Engineer: A phenylalanine on one helix marks this site on a bacterial Fic family protein, and a neighbouring helix carries a row of aspartates.

The target sequence is: MSEKRELKETLLFEKNHRIHGGIYHKMQVDFAYNSNHIEGSRLTHEQTCYIFETQSVDGAVFVNDVFETANHFRCLDWVLDTISEPLSEEYVKQMHRILKAGLMTQQNPEVVIGDYKKYANVVGGIETAKPGEVSAQMAQLLQTYQNLQQPDFYEIAWFHMAFEKIHPFYDGNGRVGRLLLLKMCLENDIVPFYINSESKMFYYAGLKEWQTQGKPNRLLDVFLSMQDDMKAVLDYFEIDYDHTETTASTLAEQHKKWKL

The starting nanobody is: QVQLVESGGGLVQAGGSLRLSCAASGFILYLHTIAWFRRAPGKEREFVAYISPGDGSTEYTDSVKGRFTISRDHAKNTVSLQMNSLRPEDTAVYYCAKRIQIFSETHYYWGQGTRVTVSA

The two are predicted to dock like this:
Amino acid sequence: MSEKRELKETLLFEKNHRIHGGIYHKMQVDFAYNSNHIEGSRLTHEQTCYIFETQSVDGAVFVNDVFETANHFRCLDWVLDTISEPLSEEYVKQMHRILKAGLMTQQNPEVVIGDYKKYANVVGGIETAKPGEVSAQMAQLLQTYQNLQQPDFYEIAWFHMAFEKIHPFYDGNGRVGRLLLLKMCLENDIVPFYINSESKMFYYAGLKEWQTQGKPNRLLDVFLSMQDDMKAVLDYFEIDYDHTETTASTLAEQHKKWKL
Amino acid sequence: QVQLVESGGGLVQAGGSLRLSCAASGFILYLHTIAWFRRAPGKEREFVAYISPGDGSTEYTDSVKGRFTISRDHAKNTVSLQMNSLRPEDTAVYYCAKRIQIFSETHYYWGQGTRVTVSA
């Protein structure tokens, strides 16, 4: 009886050998498609898959949608190559640089690549951090994370909620935040997940409810449900993982001390 | 662990109605594609209906269109199948399932099933 494979090792092996049809291929396509589609990409899942497999595009498409897809593939590869690096402000800024590379946005003074925003914004009717406050708030958020002994699912979800509340970049915060989820899951041996684009309104509602009312259950329900989907994918590929089960209510009860 | 529990099956006369319910533990049904399948005696499972996450788009097999309605209740975390104008050929074990897509392959996590018998 052979042992099941470990997720991080399998992802790196398949990435380095350009293996199709495995967990790496599926994660690259599904993470890129869903995360970009949540942010308004018009590429289909089939088109995303075709770009990954062939490095070409068929038909008329918007150029920035293709660049955003290719950038997401490169950024995910970079995350896999850097799982052991500590999360830092420079790590977060580099992720933004990779995700926004080469987009047709020049000559707009609001566009800041690889550094924090210079203009205030409002997201979903909620004020985000003002530009002068971003650096201090990001430093505090990252210090809080770095001080955790063994970050768990709740603390990673809390980080994501808080990161999106700060909204440190002019654009790309959603994609950066979701790739940071992946990084934090992998570095802590937690099964990663993506938000399917059909569920984006539940995801946004969960974020808003936690940010405005301190109620984490809806966002945690979304994340746990998406993680269960990833666990099913891992079972299909015979990849080992921790089978401990939990609920949003259990996590919220155990972490009542967490406040915004 | 995904666990799906169907209920609402039973014996009914042709032309009657039944409402099946699917409840879940361990996950939120309306965040996923949930389907109803059925297995008639001596037959393979066949698709009946599904409901998508998000906007709740639905699809039905041709033989049940206009008679069956799939719906969901977010507060109760249930998915239901309202079956009207039942016919003897609707006799089957009905299964609730969560859909998982892996590339071109569709996979399902199944409930235990609930028996529906439609007598002439």

Numbering is sequential along each chain. How should I read the comparisons?

Analyst: The structures and binding effects, however believable, are computed rather than measured. Each variant is compared with the parent sequence, meaning the best design so far.

Engineer: What does Y30L do in CDR1?

Analyst: It is predicted to bind worse. Tyr30 rests against the target's Phe202, while the leucine variant has no reliable modelled placement. Contact between two aromatic rings may matter here, and tyrosine stays.

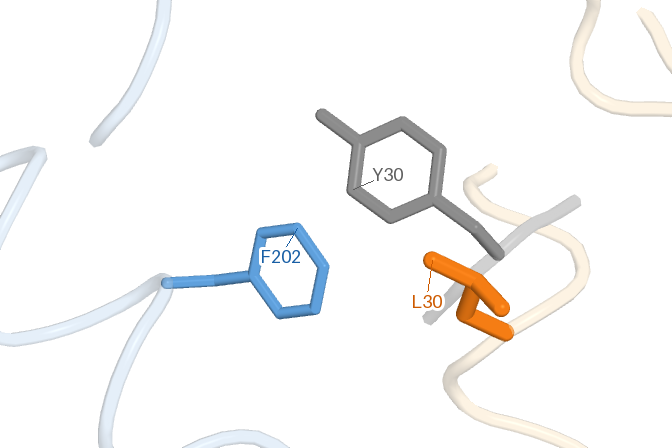
Y30L beside target Phe202, with the old side chain gray, the new one orange and target residues blue. The close-ups each come from a single predicted structure, whose polar contacts are dashed; the description keeps to bonds found in a majority of the models.

Engineer: And I102M, in CDR3?

Analyst: It ranks about the same, so the parent sequence stands. Ile102 touches target Lys26, Val233, Tyr236 and Phe237, whereas methionine keeps only Val233 and Tyr236. The binder's Glu105 also loses its hydrogen bond to Tyr236. The contacts don't explain why these losses are tolerated.

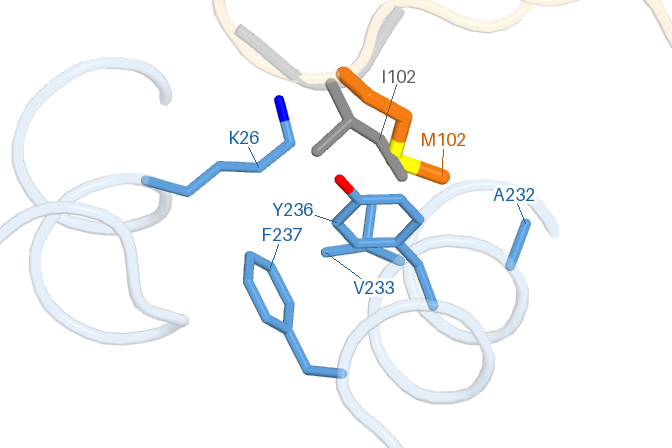
I102M among target Lys26, Val233, Tyr236 and Phe237.

Engineer: What about I28K in CDR1?

Analyst: It is predicted to bind far better and becomes the parent sequence. Both residues lie against target Asp221 and hydrogen-bond through their backbone to Ser225. Nearby, binder Phe27 gains contact with target Ser225 and Asp228, and Leu31 adds a backbone hydrogen bond to target Asn196. A positive charge probably suits this acidic helix.

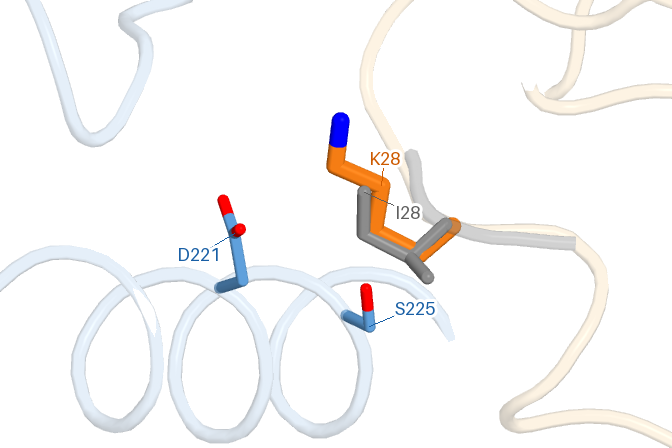
I28K beside target Asp221 and Ser225.

Engineer: How does I102E fare?

Analyst: It ranks far lower and is dropped. Isoleucine sits against target Lys26, Tyr236 and Phe237, but the glutamate variant cannot be placed with confidence. Burying a carboxylate beside aromatic rings is likely to be costly.

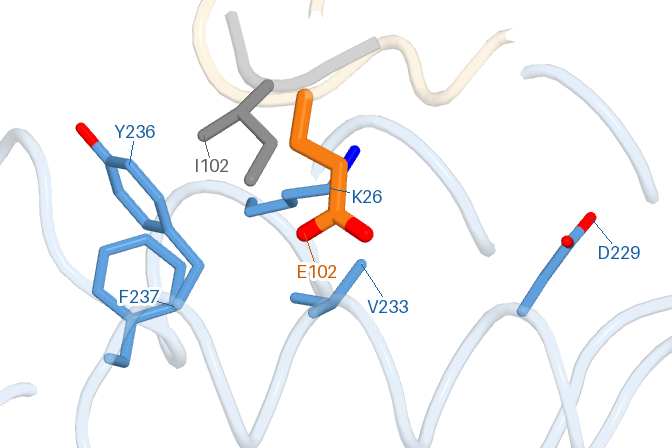
I102E, overlaid on the parent's pose, near target Lys26, Tyr236 and Phe237.

Engineer: Next door in CDR3, what does F103Y do?

Analyst: It is expected to hurt, so phenylalanine remains. Tyrosine keeps the ring's contacts with target Gly21, His25 and Lys26, reaches Phe237, and hydrogen-bonds to the backbone of Gly22 and Lys26. Those gains don't explain the decline, though stripping water from the hydroxyl could cost more than the bonds repay.

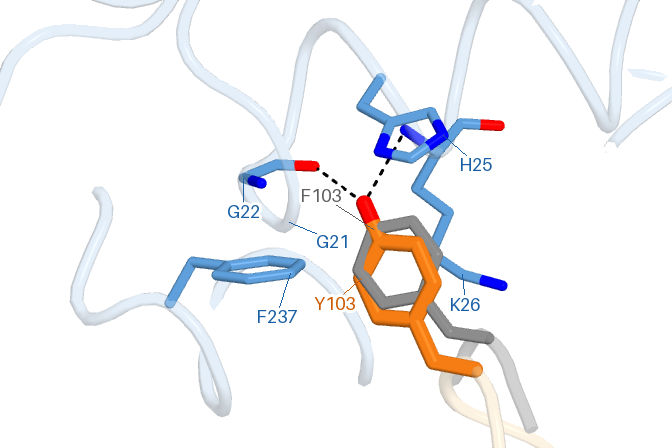
F103Y with target Gly21, Gly22, His25, Lys26 and Phe237.

Engineer: And H32N in CDR1?

Analyst: That edit is expected to reduce affinity sharply and is not kept. His32 leans on target Ser225 and hydrogen-bonds to Asp229. Asparagine bonds to Ser225 instead, perhaps being too short to reach the aspartate. The binder also loses Phe27's packing and Lys28's backbone hydrogen bond.

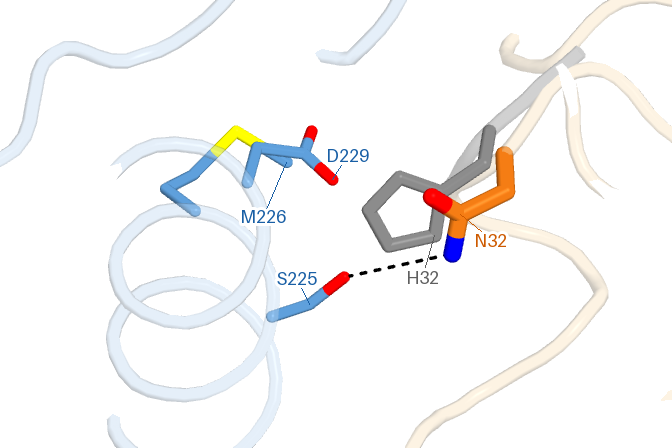
H32N near target Ser225, Met226 and Asp229.

Engineer: What happens with F27V in the same loop?

Analyst: It ranks higher and is carried forward. Valine touches target Ser225 and Asp228 just as phenylalanine does, and the backbone of binder Val2 gains a hydrogen bond to Asp228. The smaller side chain may let the nanobody's N-terminus settle closer.

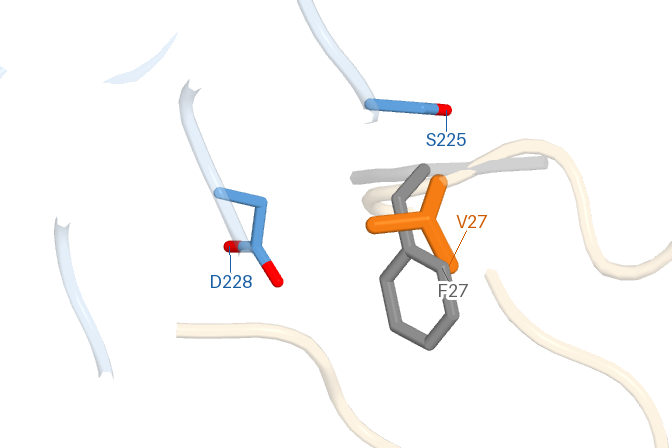
F27V beside target Ser225 and Asp228.

Engineer: How about L31Q+G54K, spanning CDR1 and CDR2?

Analyst: The pair is predicted to bind far worse and is set aside. Leu31 nestles among target Phe202, Val222, Ser225 and Met226, while Gly54 only grazes target Glu198 and Phe202. The variant has no dependable pose. A polar amide in that largely hydrophobic patch is a plausible cause, but the edits cannot be separated.

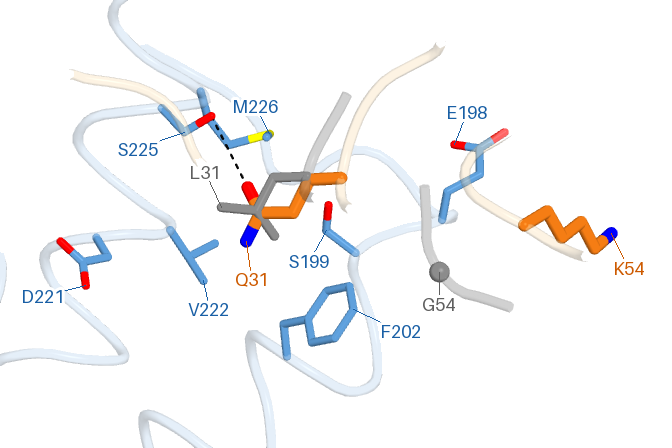
L31Q+G54K with target Glu198, Phe202, Val222, Ser225 and Met226.

Engineer: What does K98H do at the base of CDR3?

Analyst: It ranks far lower, so lysine stays. Lys98 forms salt bridges with target Asp228 and Asp229. Histidine, shorter and mostly uncharged, manages only a hydrogen bond to Asp229, and binder Val2, Val27 and Leu31 lose contacts too. The acidic pair seems to need a long, positive side chain.

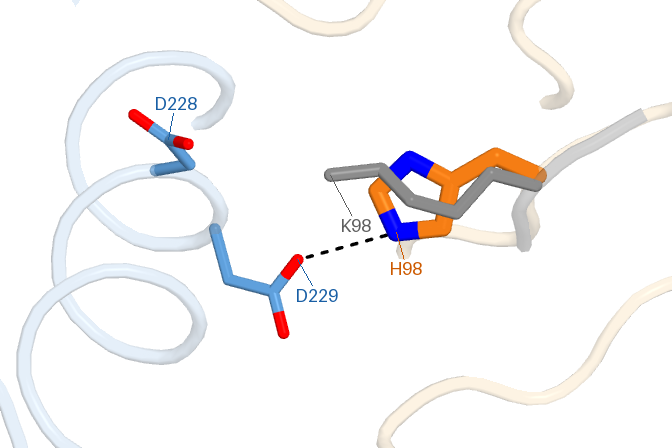
K98H facing target Asp228 and Asp229.

Engineer: And F103M?

Analyst: It is expected to hurt greatly and is dropped. Methionine still touches target Gly21, His25 and Lys26, but binder Val2 loses its hydrogen bond and Val27 its packing. Taken with the tyrosine result, this suggests a preference for a flat, wholly nonpolar ring.

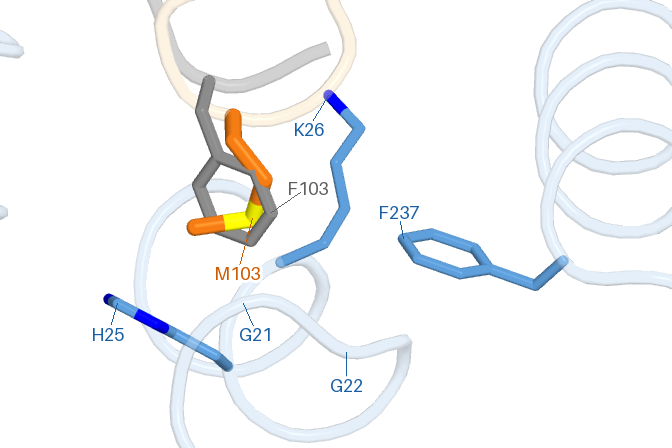
F103M near target Gly21, His25 and Lys26.

Engineer: What does I102M do in the current parent sequence?

Analyst: Here it is predicted to bind far worse, and isoleucine remains. Methionine touches target Val233 and Tyr236 but gives up Lys26 and Phe237. Binder Val2 and Val27 lose contacts with target Asp228, and Leu31 with target Met226. An edit tolerated in one background can be costly in another.

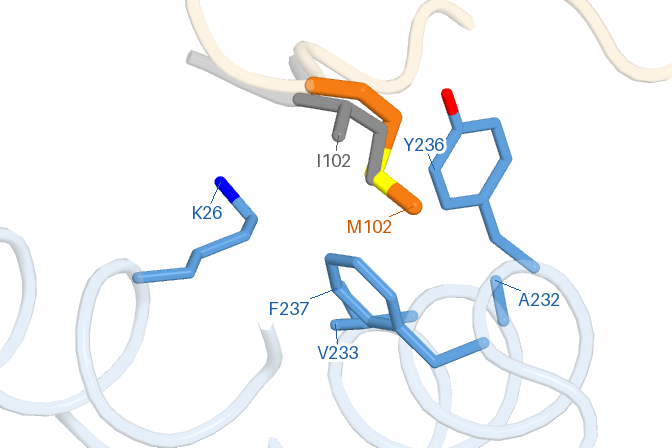
I102M with target Lys26, Ala232, Val233, Tyr236 and Phe237.

Engineer: How does Y109V fare, at the end of CDR3?

Analyst: It is expected to enhance affinity and joins the parent sequence. Tyr109 has no consistent target contact by this stage, and valine merely brushes target Ala232. Binder Val2 gains packing against target Asp228, so removing bulk may help indirectly.

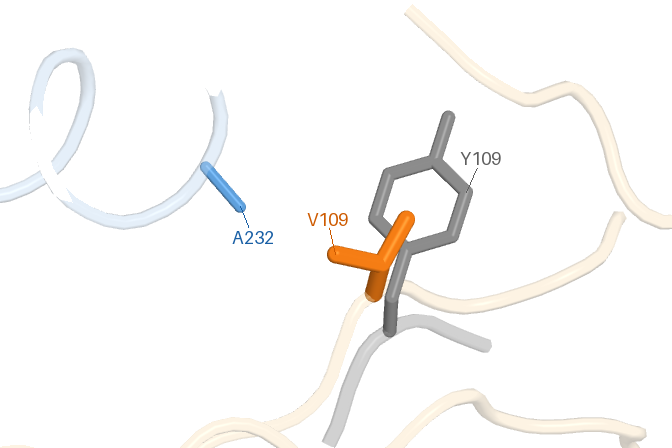
Y109V near target Ala232.

Engineer: What about I102L?

Analyst: It ranks far lower and is not kept. Leucine retains target Lys26, Val233 and Tyr236 but misses Phe237, while binder Val2's hydrogen bond and Val27's packing to target Asp228 disappear. Since leucine and isoleucine are isomers, the position of the branch probably matters.

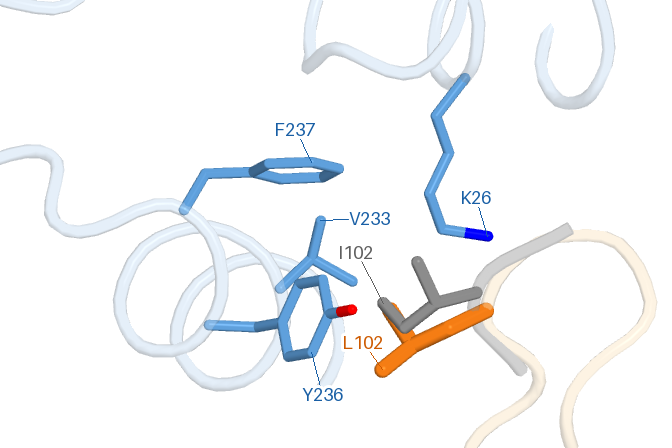
I102L among target Lys26, Val233, Tyr236 and Phe237.

Engineer: And L31Y+I102F?

Analyst: Together they are expected to reduce affinity greatly, so neither is adopted. The parent's leucine fits the target patch around Val222, and its isoleucine the one around Phe237, but no trustworthy pose emerges with the two rings. Either could be too bulky.

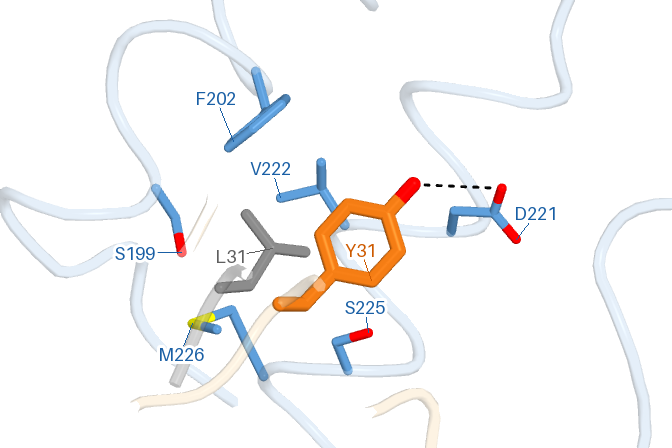
L31Y near target Phe202, Val222, Ser225 and Met226.

Engineer: What happens with I102R?

Analyst: It is predicted to bind far worse and is dropped. Isoleucine's fit against target Lys26, Val233, Tyr236 and Phe237 gives way to an uncertain placement. A long, positive side chain probably suits neither the hydrophobic surface nor the nearby lysine.

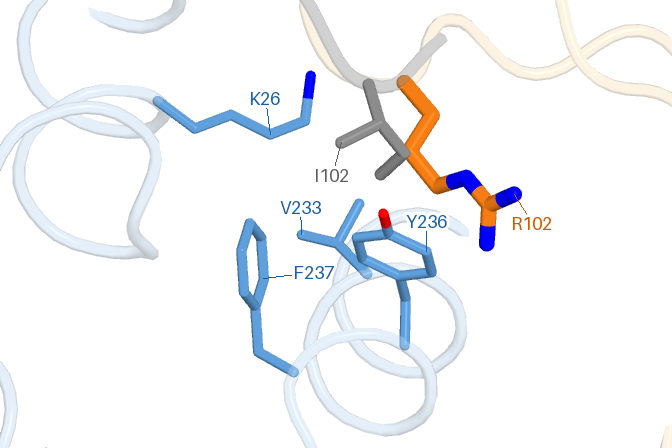
I102R with target Lys26, Val233, Tyr236 and Phe237.

Engineer: Back in CDR1, what does V27K do?

Analyst: Predicted binding is essentially unchanged, so valine stays. Lysine keeps contact with target Asp228, trades Ser225 for Leu224, and forms a salt bridge with Glu245. That bridge reaches a target loop and may be too exposed to add much.

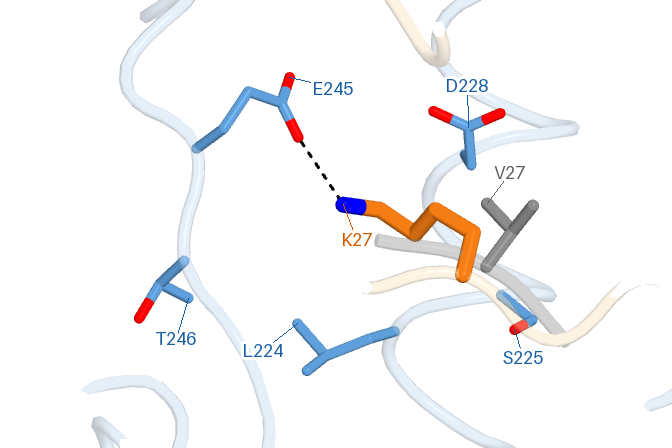
V27K near target Leu224, Ser225, Asp228 and Glu245.

Engineer: How about P53A+H107Y, in CDR2 and CDR3?

Analyst: The pair is expected to help, and both are kept. Alanine only skims target Glu198, where proline sits snugly. Tyr107 keeps histidine's contact with target Tyr236 and adds Ala232. Binder Gln1 gains a hydrogen bond to target Asp235, and Lys98 one to the backbone of target Asp228. Meanwhile binder Leu31, His74 and Ile102 lose target Asn196, Phe202 and Val233, respectively. Neither edit can be credited alone.

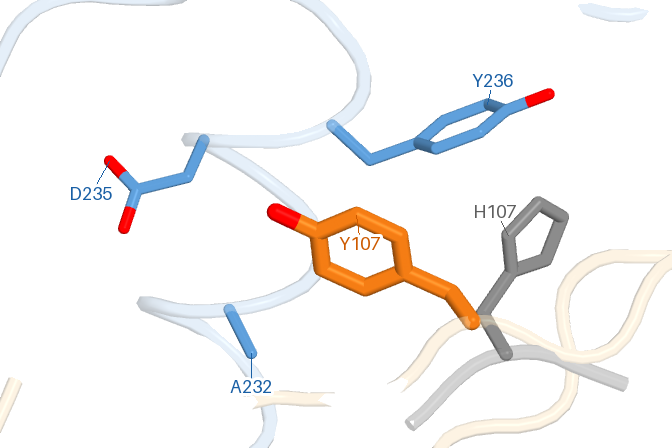
H107Y beside target Ala232, Asp235 and Tyr236.

Engineer: Which design ranks highest overall?

Analyst: The one carrying F27V+I28K+P53A+H107Y+Y109V. It is predicted to bind far better than the start, with a confidently modelled interface in which Lys28 forms a salt bridge with target Asp221.

Its sequence is: QVQLVESGGGLVQAGGSLRLSCAASGVKLYLHTIAWFRRAPGKEREFVAYISAGDGSTEYTDSVKGRFTISRDHAKNTVSLQMNSLRPEDTAVYYCAKRIQIFSETYYVWGQGTRVTVSA

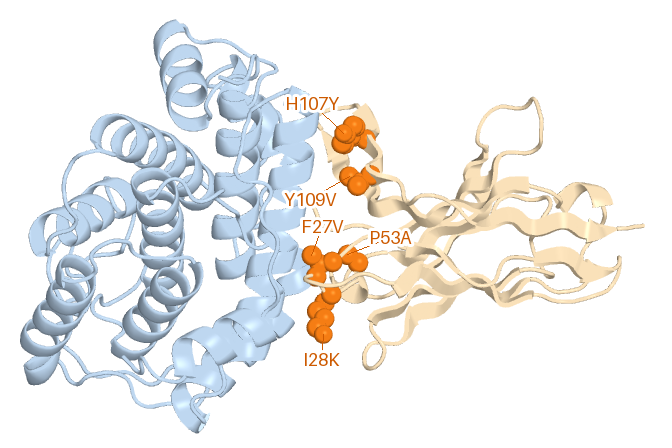
The final complex, with the target pale blue, the binder pale orange and side chains that differ from the start as orange spheres.

Engineer: So what does this target want from a binder?

Analyst: The predictions favor positive and polar partners along the target's acidic helix: binder Lys28 for Asp221, Lys98 for Asp228 and Asp229, and His32 for Asp229. On either side they favor closely fitted hydrophobic groups. Binder Tyr30 and Leu31 cover the target's Phe202 patch, Ile102 meets target Tyr236 and Phe237, and Phe103 lies against target His25 and Lys26.

At binder positions 27 and 109, valine is preferred to the original aromatic rings, with lysine also tolerated at 27. Ala53 and Tyr107 are favored as a pair. The predictions argue against shortening His32 or Lys98, replacing the rings at 30 and 103, or putting a charge or a different shape at 102. An extra hydrogen bond or salt bridge does not by itself mean better predicted binding.